A minibinder against an Enterobacterales DUF2511 domain-containing protein

The target is a DUF2511 domain-containing protein from Enterobacterales.

Target sequence: MKKLILLALTLSFCGTALAKENSEAVFKRDFSDEWPLSFDRAVLTCVPGNGVFVINPMSEIKYPINGIAQGLAKSGRVKAGDLNSVWLDDPDYPGTKKSIGVLLDKGLELCD

Starting binder sequence: SITTRKYLLIAKIDAYADKWLKMKKNGEKLSGEIIRDARTMAKQLEELIENNSGKIRELSEEELRNAREVLA

Co-folded model of the target and the binder:
């Protein structure tokens, strides 16, 4: 019942035409072992000037993942969390973090 | 933005569906609170898309398939 309700609601929106979107949902299950965050689903967004943030949907906290976004966060223009607090360590190379590049690449595709 | 709000709702609904699948696998029934929260989020998503018709895109076939896999 509940699955069918959720599915029916998503299907009922077929047919609306849209401009290019600057946000996208991404899921750990689609990334194998390359997923670099401590939460299992996220929203990627690109803000004007090509700042890329990743958002934890449960807390709605934004994390900057490129230098432009980090600058926006440091200047106070965007309220953001500390990426290091959610950025997983690389188990093969202690003291290093997993590559964020897979998320950054997808986030940059949202920029225009 | 409206698009960001749409994807936040989609991701939250995915989290509830994942919890539902786990509970079903364990032979547990969903609580009334979880069901009510999922319905509220689905309603909010429907309203957001209806109120912004032409400003945001519908879910792609891939996005729909991924949602269905989570809910199955």
């Amino acid at each position: 019942m509940k699955k069918l309700i959720l599915l029916a609601l998503t299907l009922s929106f077929c047919g609306t035409a849209l401009a290019k979107e600057n946000s996208e949902a991404v899921f750990k299950r689609d990334f194998s072992d390359e997923w670099p965050l401590s939460f299992d689903r996220a929203v990627l967004t690109c803000v004007p000037g090509n700042g890329v943030f990743v958002i934890n949907p449960m807390s709605e906290i934004k994390y900057p993942i490129n230098g432009i976004a980090q600058g926006l966060a440091k200047s106070g223009r965007v309220k953001a969390g500390d990426l290091n607090s959610v950025w997983l360590d690389d188990p093969d190379y202690p003291g290093t973090k997993k590559s964020i590049g897979v998320l950054l690449d997808k986030g940059l595709e949202l920029c225009d | 933005s409206i698009t960001t709000r749409k994807y936040l709702l989609i991701a939250k609904i995915d989290a509830y569906a994942d919890k539902w699948l786990k509970m079903k696998k364990n032979g547990e029934k969903l609580s009334g609170e979880i069901i009510r929260d999922a319905r509220t989020m689905a309603k909010q998503l429907e309203e957001l898309i209806e109120n912004n018709s032409g400003k945001i895109r519908e879910l792609s076939e891939e996005e729909l398939r991924n949602a269905r896999e989570v809910l199955a």

The structures and binding effects described here may be plausible, but all are computed rather than measured.

Round 1. The replacement is D to G at position 14, where the binder's first helix lies against target F27 and R41 and forms salt bridges with R29 and R41. Predicted affinity decreases sharply, and no reliable pose emerges. Glycine probably costs both the charge pairing and some helix stability.

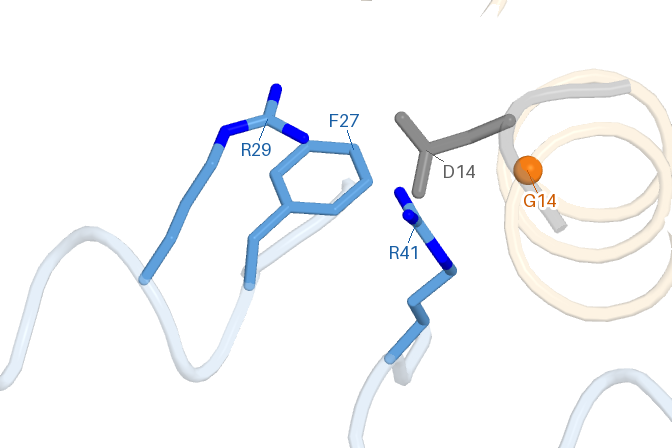
D to G at position 14 with target F27, R29 and R41; close-ups show the old side chain in gray, the new one in orange and target residues in blue. Throughout, dashed lines are the polar contacts of just the one model drawn; the text follows the consensus of the predictions, so the two can differ.

Round 2. Further along the first helix, K24 has no persistent contact with the target. With K to R at position 24, predicted affinity is essentially unchanged. The pose moves, but arginine finds no lasting partner either.

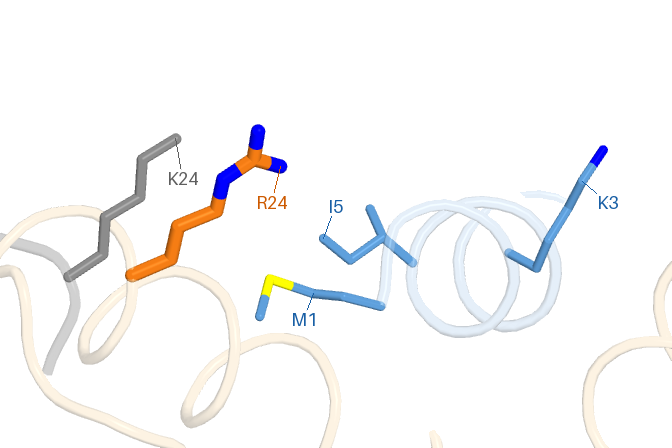
K to R at position 24, with target M1, K3 and I5.

Round 3. Changing R to Y at position 5 removes a salt bridge to target E60. The variant is about as good a predicted binder as the parent. Tyrosine makes no regular contact in the shifted pose, which suggests that this bridge is dispensable.

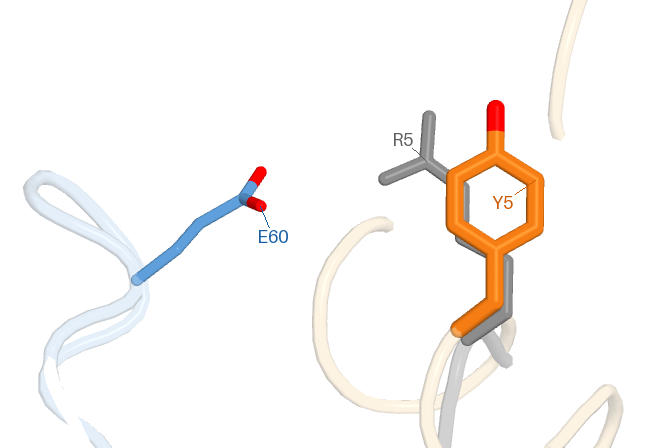
R to Y at position 5, with target E60.

Round 4. Binder K6 forms a salt bridge with target E21, and the replacement is K to L at position 6. This is predicted to weaken binding. The leucine only grazes target L18, and as the binder moves, its K12 loses target P57 and E60 while its K24 approaches the like-charged target K2. The lysine may help hold the parent's orientation.

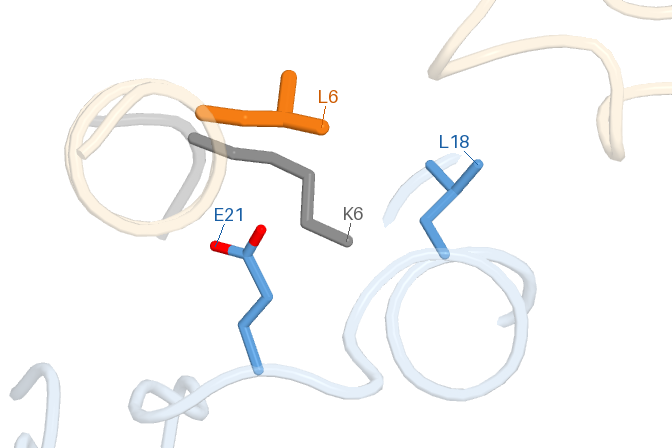
K to L at position 6, with target L18 and E21.

Round 5. Next is I to V at position 49, a second-helix site with no consistent target contact. Predicted affinity stays about level. The pose shifts and valine brushes target L11, apparently too lightly to matter.

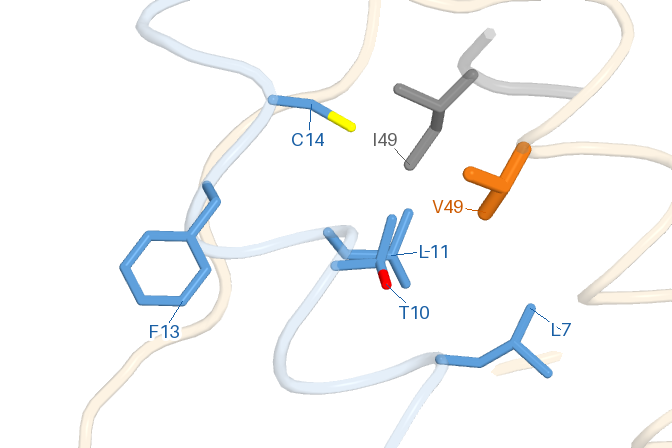
I to V at position 49, with target L7, T10, L11, F13 and C14.

Round 6. The replacement A to D at position 15 alters a residue that sits against target R41 and M58. It is expected to make little difference. Aspartate keeps both neighbours and adds a salt bridge to R41, while binder Y16 reaches target M58. Since binder D14 and D18 already pair with that arginine, another carboxylate may have little to offer.

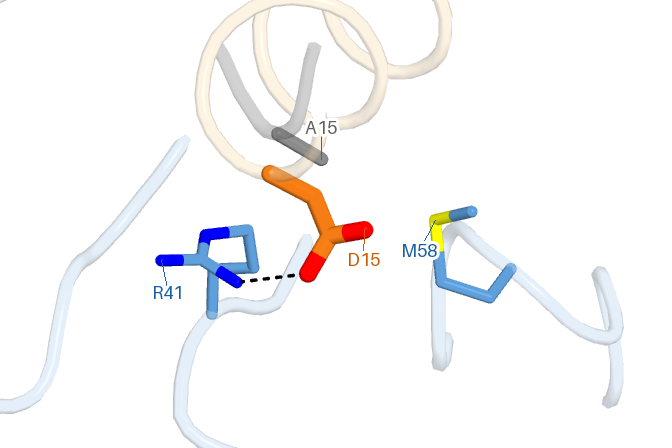
A to D at position 15, with target R41 and M58.

Round 7. Binder L8 rests on a hydrophobic patch formed by target V43, I55 and P57. With L to W at position 8, predicted affinity is far lower, and the complex cannot be placed with confidence. The indole is probably too bulky for the space that leucine fills.

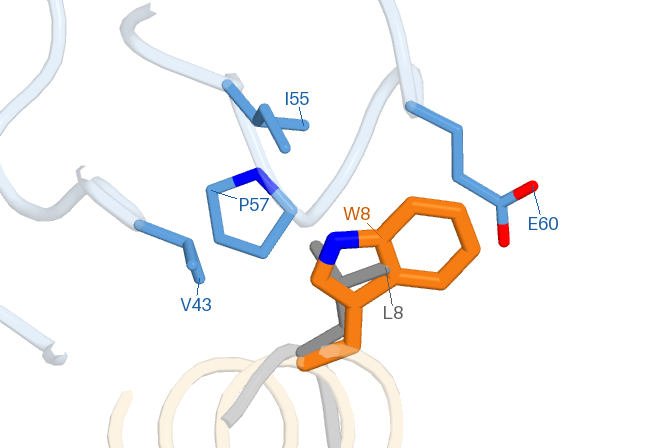
L to W at position 8, with target V43, I55, P57 and E60.

Round 8. One helical turn along, binder A11 touches target P57. The replacement A to W at position 11 is expected to hurt badly, and it yields no dependable pose. The helix likely passes so close to the target here that a large ring would push the two apart.

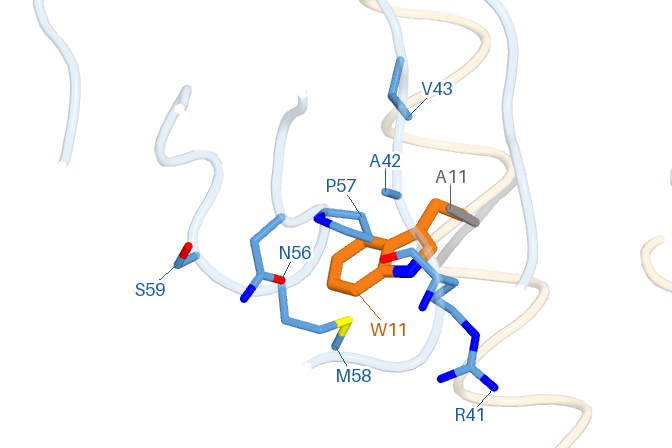
A to W at position 11, with the variant overlaid on the parent's pose and target R41, A42, V43, N56, P57, M58 and S59 shown.

Round 9. The same alanine against target P57 now changes from A to E at position 11. The result is a much poorer predicted binder, again without a trustworthy pose. Burying a charge may add to the cost, but the simplest reading of both replacements is lack of room.

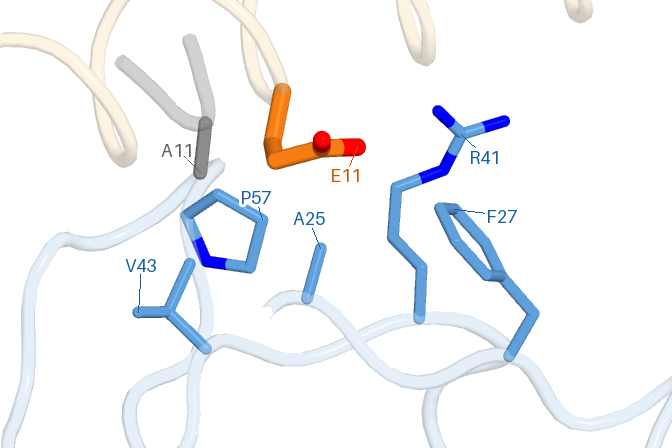
A to E at position 11, with target A25, F27, R41, V43 and P57.

Round 10. With D to Y at position 14, an aromatic ring takes the place of the carboxylate that meets target F27, R29 and R41. This is predicted to weaken binding severely, and no convincing pose is found. Tyrosine and glycine differ greatly in size but both lack the negative charge, which points to the salt bridges as the likely requirement.

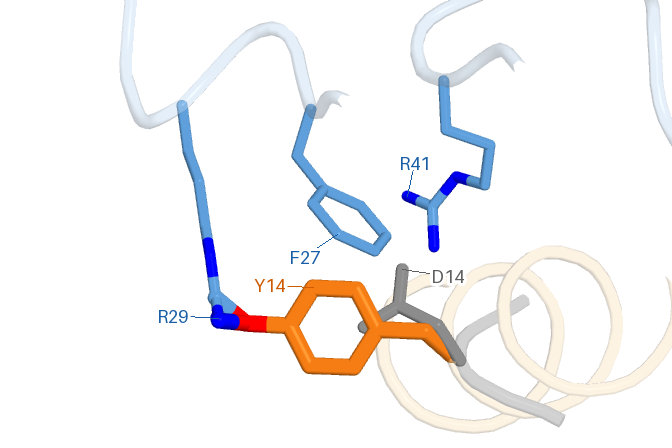
D to Y at position 14, with target F27, R29 and R41.

Round 11. Near the end of the third helix, binder L71 just skims target L7. Changing L to M at position 71 leaves predicted affinity much as it was. Methionine settles against target I5 in an altered pose, seemingly trading one peripheral hydrophobic contact for another.

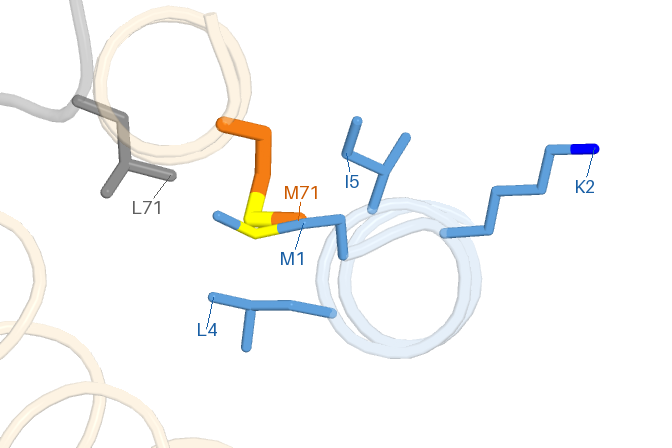
L to M at position 71, with the parent overlaid on the new pose and target M1, K2, L4 and I5 shown.

Round 12. Binder R57, in the third helix, lies against target L18 and makes a salt bridge and a backbone hydrogen bond with E21. The replacement R to L at position 57 is expected to hurt. The binder shifts and leucine holds no stable contact, although binder I13 picks up target A8. As in round 4, losing a positive partner for E21 may unsettle this parent.

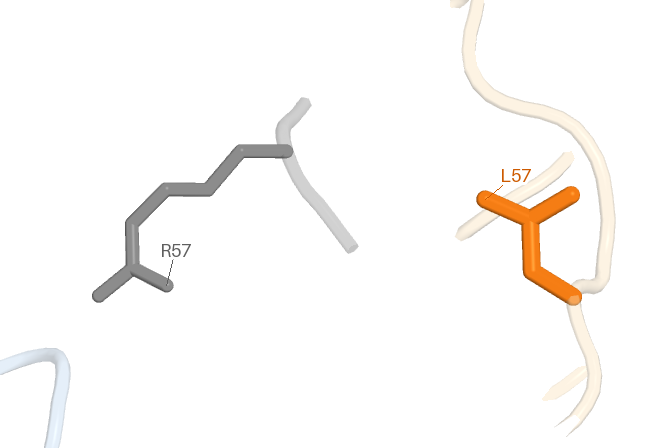
R to L at position 57, with the parent overlaid on the new pose and no target residue near enough to draw.

Round 13. The replacement L to N at position 8 returns to the leucine on target V43, I55 and P57. Predicted affinity decreases, though less than with tryptophan. Asparagine hardly reaches the patch, and the displaced binder's new contacts with target I5 and A8 do not appear to compensate. The site seems to need a nonpolar side chain of about leucine's size.

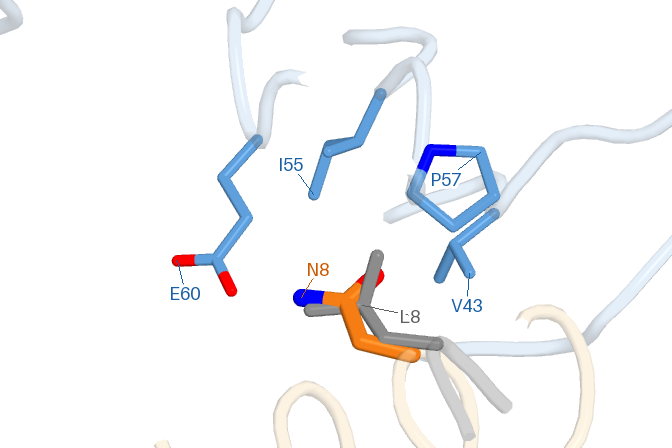
L to N at position 8, with target V43, I55, P57 and E60.

Round 14. In the second helix, binder E46 leans on target L9. For E to S at position 46, predicted affinity is neither clearly higher nor lower. Serine loses that contact as the pose adjusts, and binder R57 gains one with target T16.

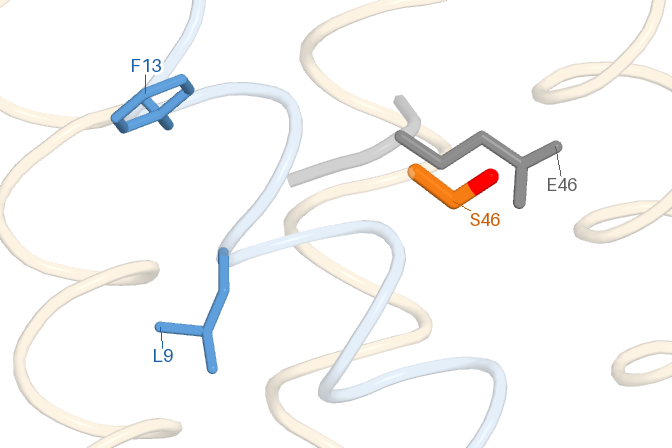
E to S at position 46, with target L9 and F13.

Round 15. Changing E to D at position 46 keeps the charge but shortens the side chain that reaches target L9. This too is predicted to leave binding about the same. The pose shifts and aspartate has no lasting partner, so the two replacements suggest that the L9 contact contributes little.

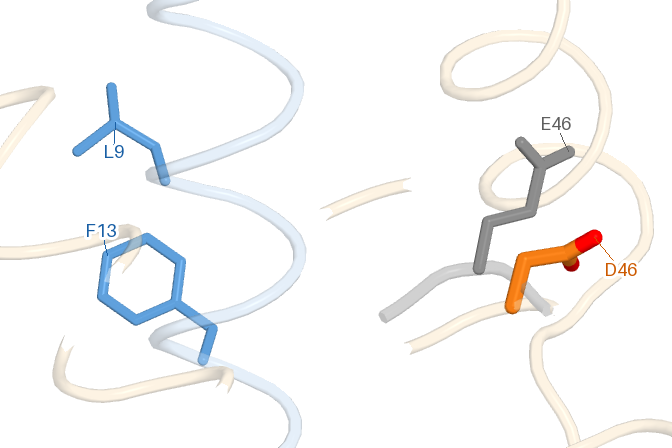
E to D at position 46, with target L9 and F13.

Round 16. The replacement A to F at position 15 revisits the alanine beside target R41 and M58. It is predicted to strengthen binding, and this variant becomes the parent. Phenylalanine contacts the same residues, and in the adjusted pose binder Y16 meets target M58 while binder L71 meets target M1 and L4. The Y16 contact also appeared with aspartate, without benefit, so the ring's broader cover of the arginine and methionine is a likelier explanation.

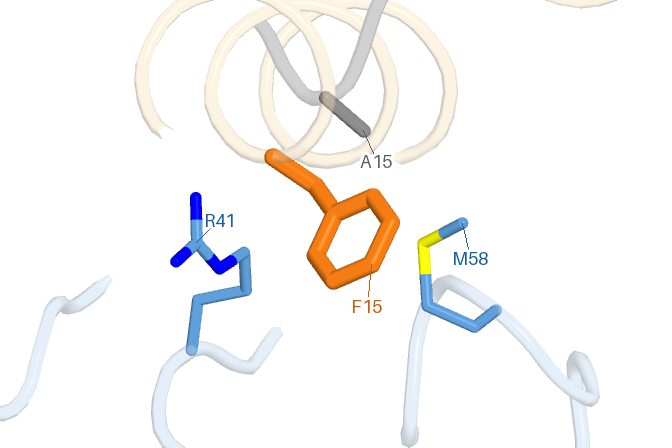
A to F at position 15, with target R41 and M58.

Round 17. In the new parent, D to S at position 18 removes a salt bridge to target R41. Predicted affinity is lower. Serine makes only glancing contact with target R29 and R41, and the binder shifts, exchanging contacts with target M1 and L4 for others with L7, T10 and L11. This carboxylate probably reinforces binder D14 at the basic patch.

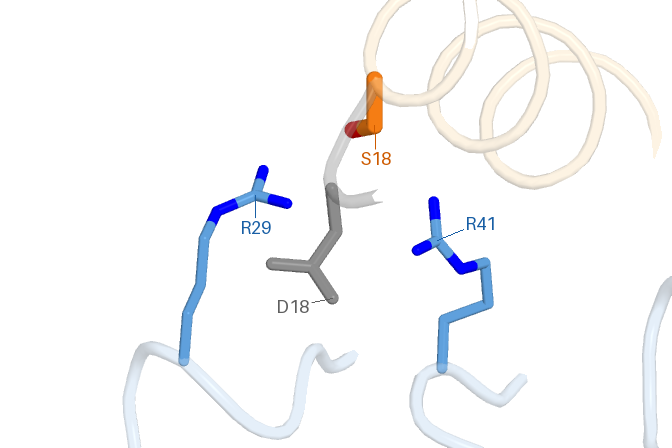
D to S at position 18, with target R29 and R41.

Round 18. Binder Y7 lies across target E21, S23, E24, A25 and V43 and hydrogen-bonds to E21. The replacement Y to L at position 7 gives a poorer predicted binder. Leucine retains S23, E24 and V43 but loses E21 and A25, and the shifted binder also gives up the salt bridges from its K6 to target E21 and its D18 to target R41. The broad ring likely helps seat the whole helix along the target's strands.

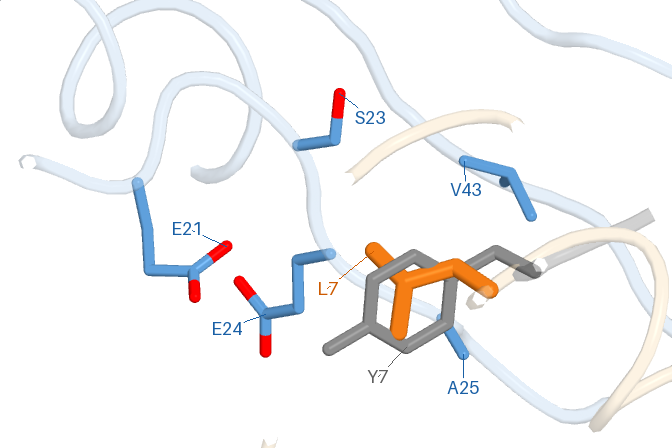
Y to L at position 7, with target E21, S23, E24, A25 and V43.

Round 19. The replacement is S to A at position 60, a third-helix site with no sustained target contact. Predicted affinity increases greatly, and the change is kept. Alanine makes no steady contact either, but the pose changes: binder L59 now rests on target F27 and binder E63 forms a salt bridge with target R29, while binder K6 and Y7 let go of target E21. Contacts at position 60 cannot explain the gain. Alanine may stabilize the third helix or alter its packing so that it joins the main interface.

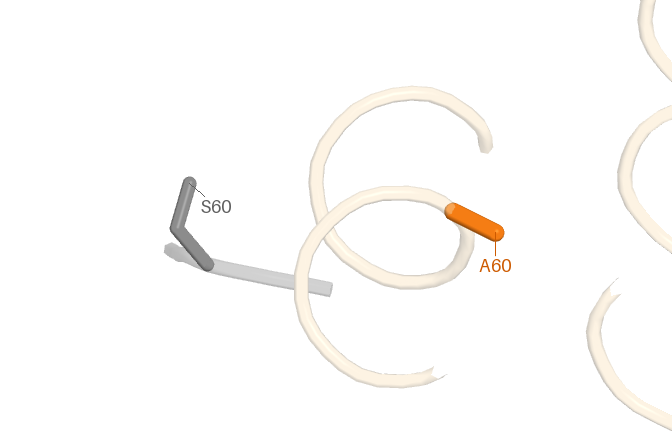
S to A at position 60, with the parent overlaid on the new pose and no target residue near enough to draw.

The best design overall carries A to F at position 15 and S to A at position 60. It is a far better predicted binder than the start, and its interface is modelled with confidence.

Final binder sequence: SITTRKYLLIAKIDFYADKWLKMKKNGEKLSGEIIRDARTMAKQLEELIENNSGKIRELAEEELRNAREVLA

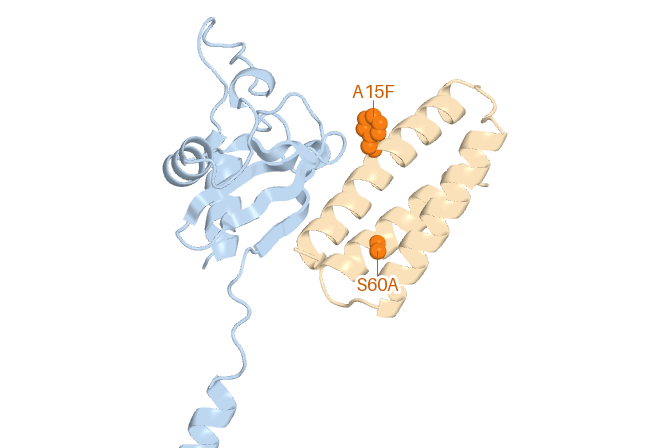
The whole final complex, with the target in pale blue, the binder in pale orange and the side chains that differ from the start as orange spheres.

The predictions favor a binder whose first helix lies along the target's strands and the P57–M58 loop. They call for a broad ring such as tyrosine at position 7 over target S23 to A25 and V43, leucine at 8 on target V43, I55 and P57, and a small alanine at 11 against P57. Aspartates at 14 and 18 suit the target's basic patch, with D14 pairing with R29 and R41 and D18 with R41. Phenylalanine is preferred at 15, against target R41 and M58.

Alanine at 60 is favored as well, in a pose where binder K55, L59 and E63 meet target E24, F27 and R29 respectively, although those three positions are not tested individually. Binder K6 and R57 matter in the starting pose, but their bridges to target E21 are absent from the final one.

The predictions argue against bulk or charge at 11, an oversized or polar residue at 8, a smaller aliphatic side chain at 7, and losing the acid at 14 or 18. They also suggest little return from adjusting contacts with the target's hydrophobic N-terminal stretch, which lies outside the final site.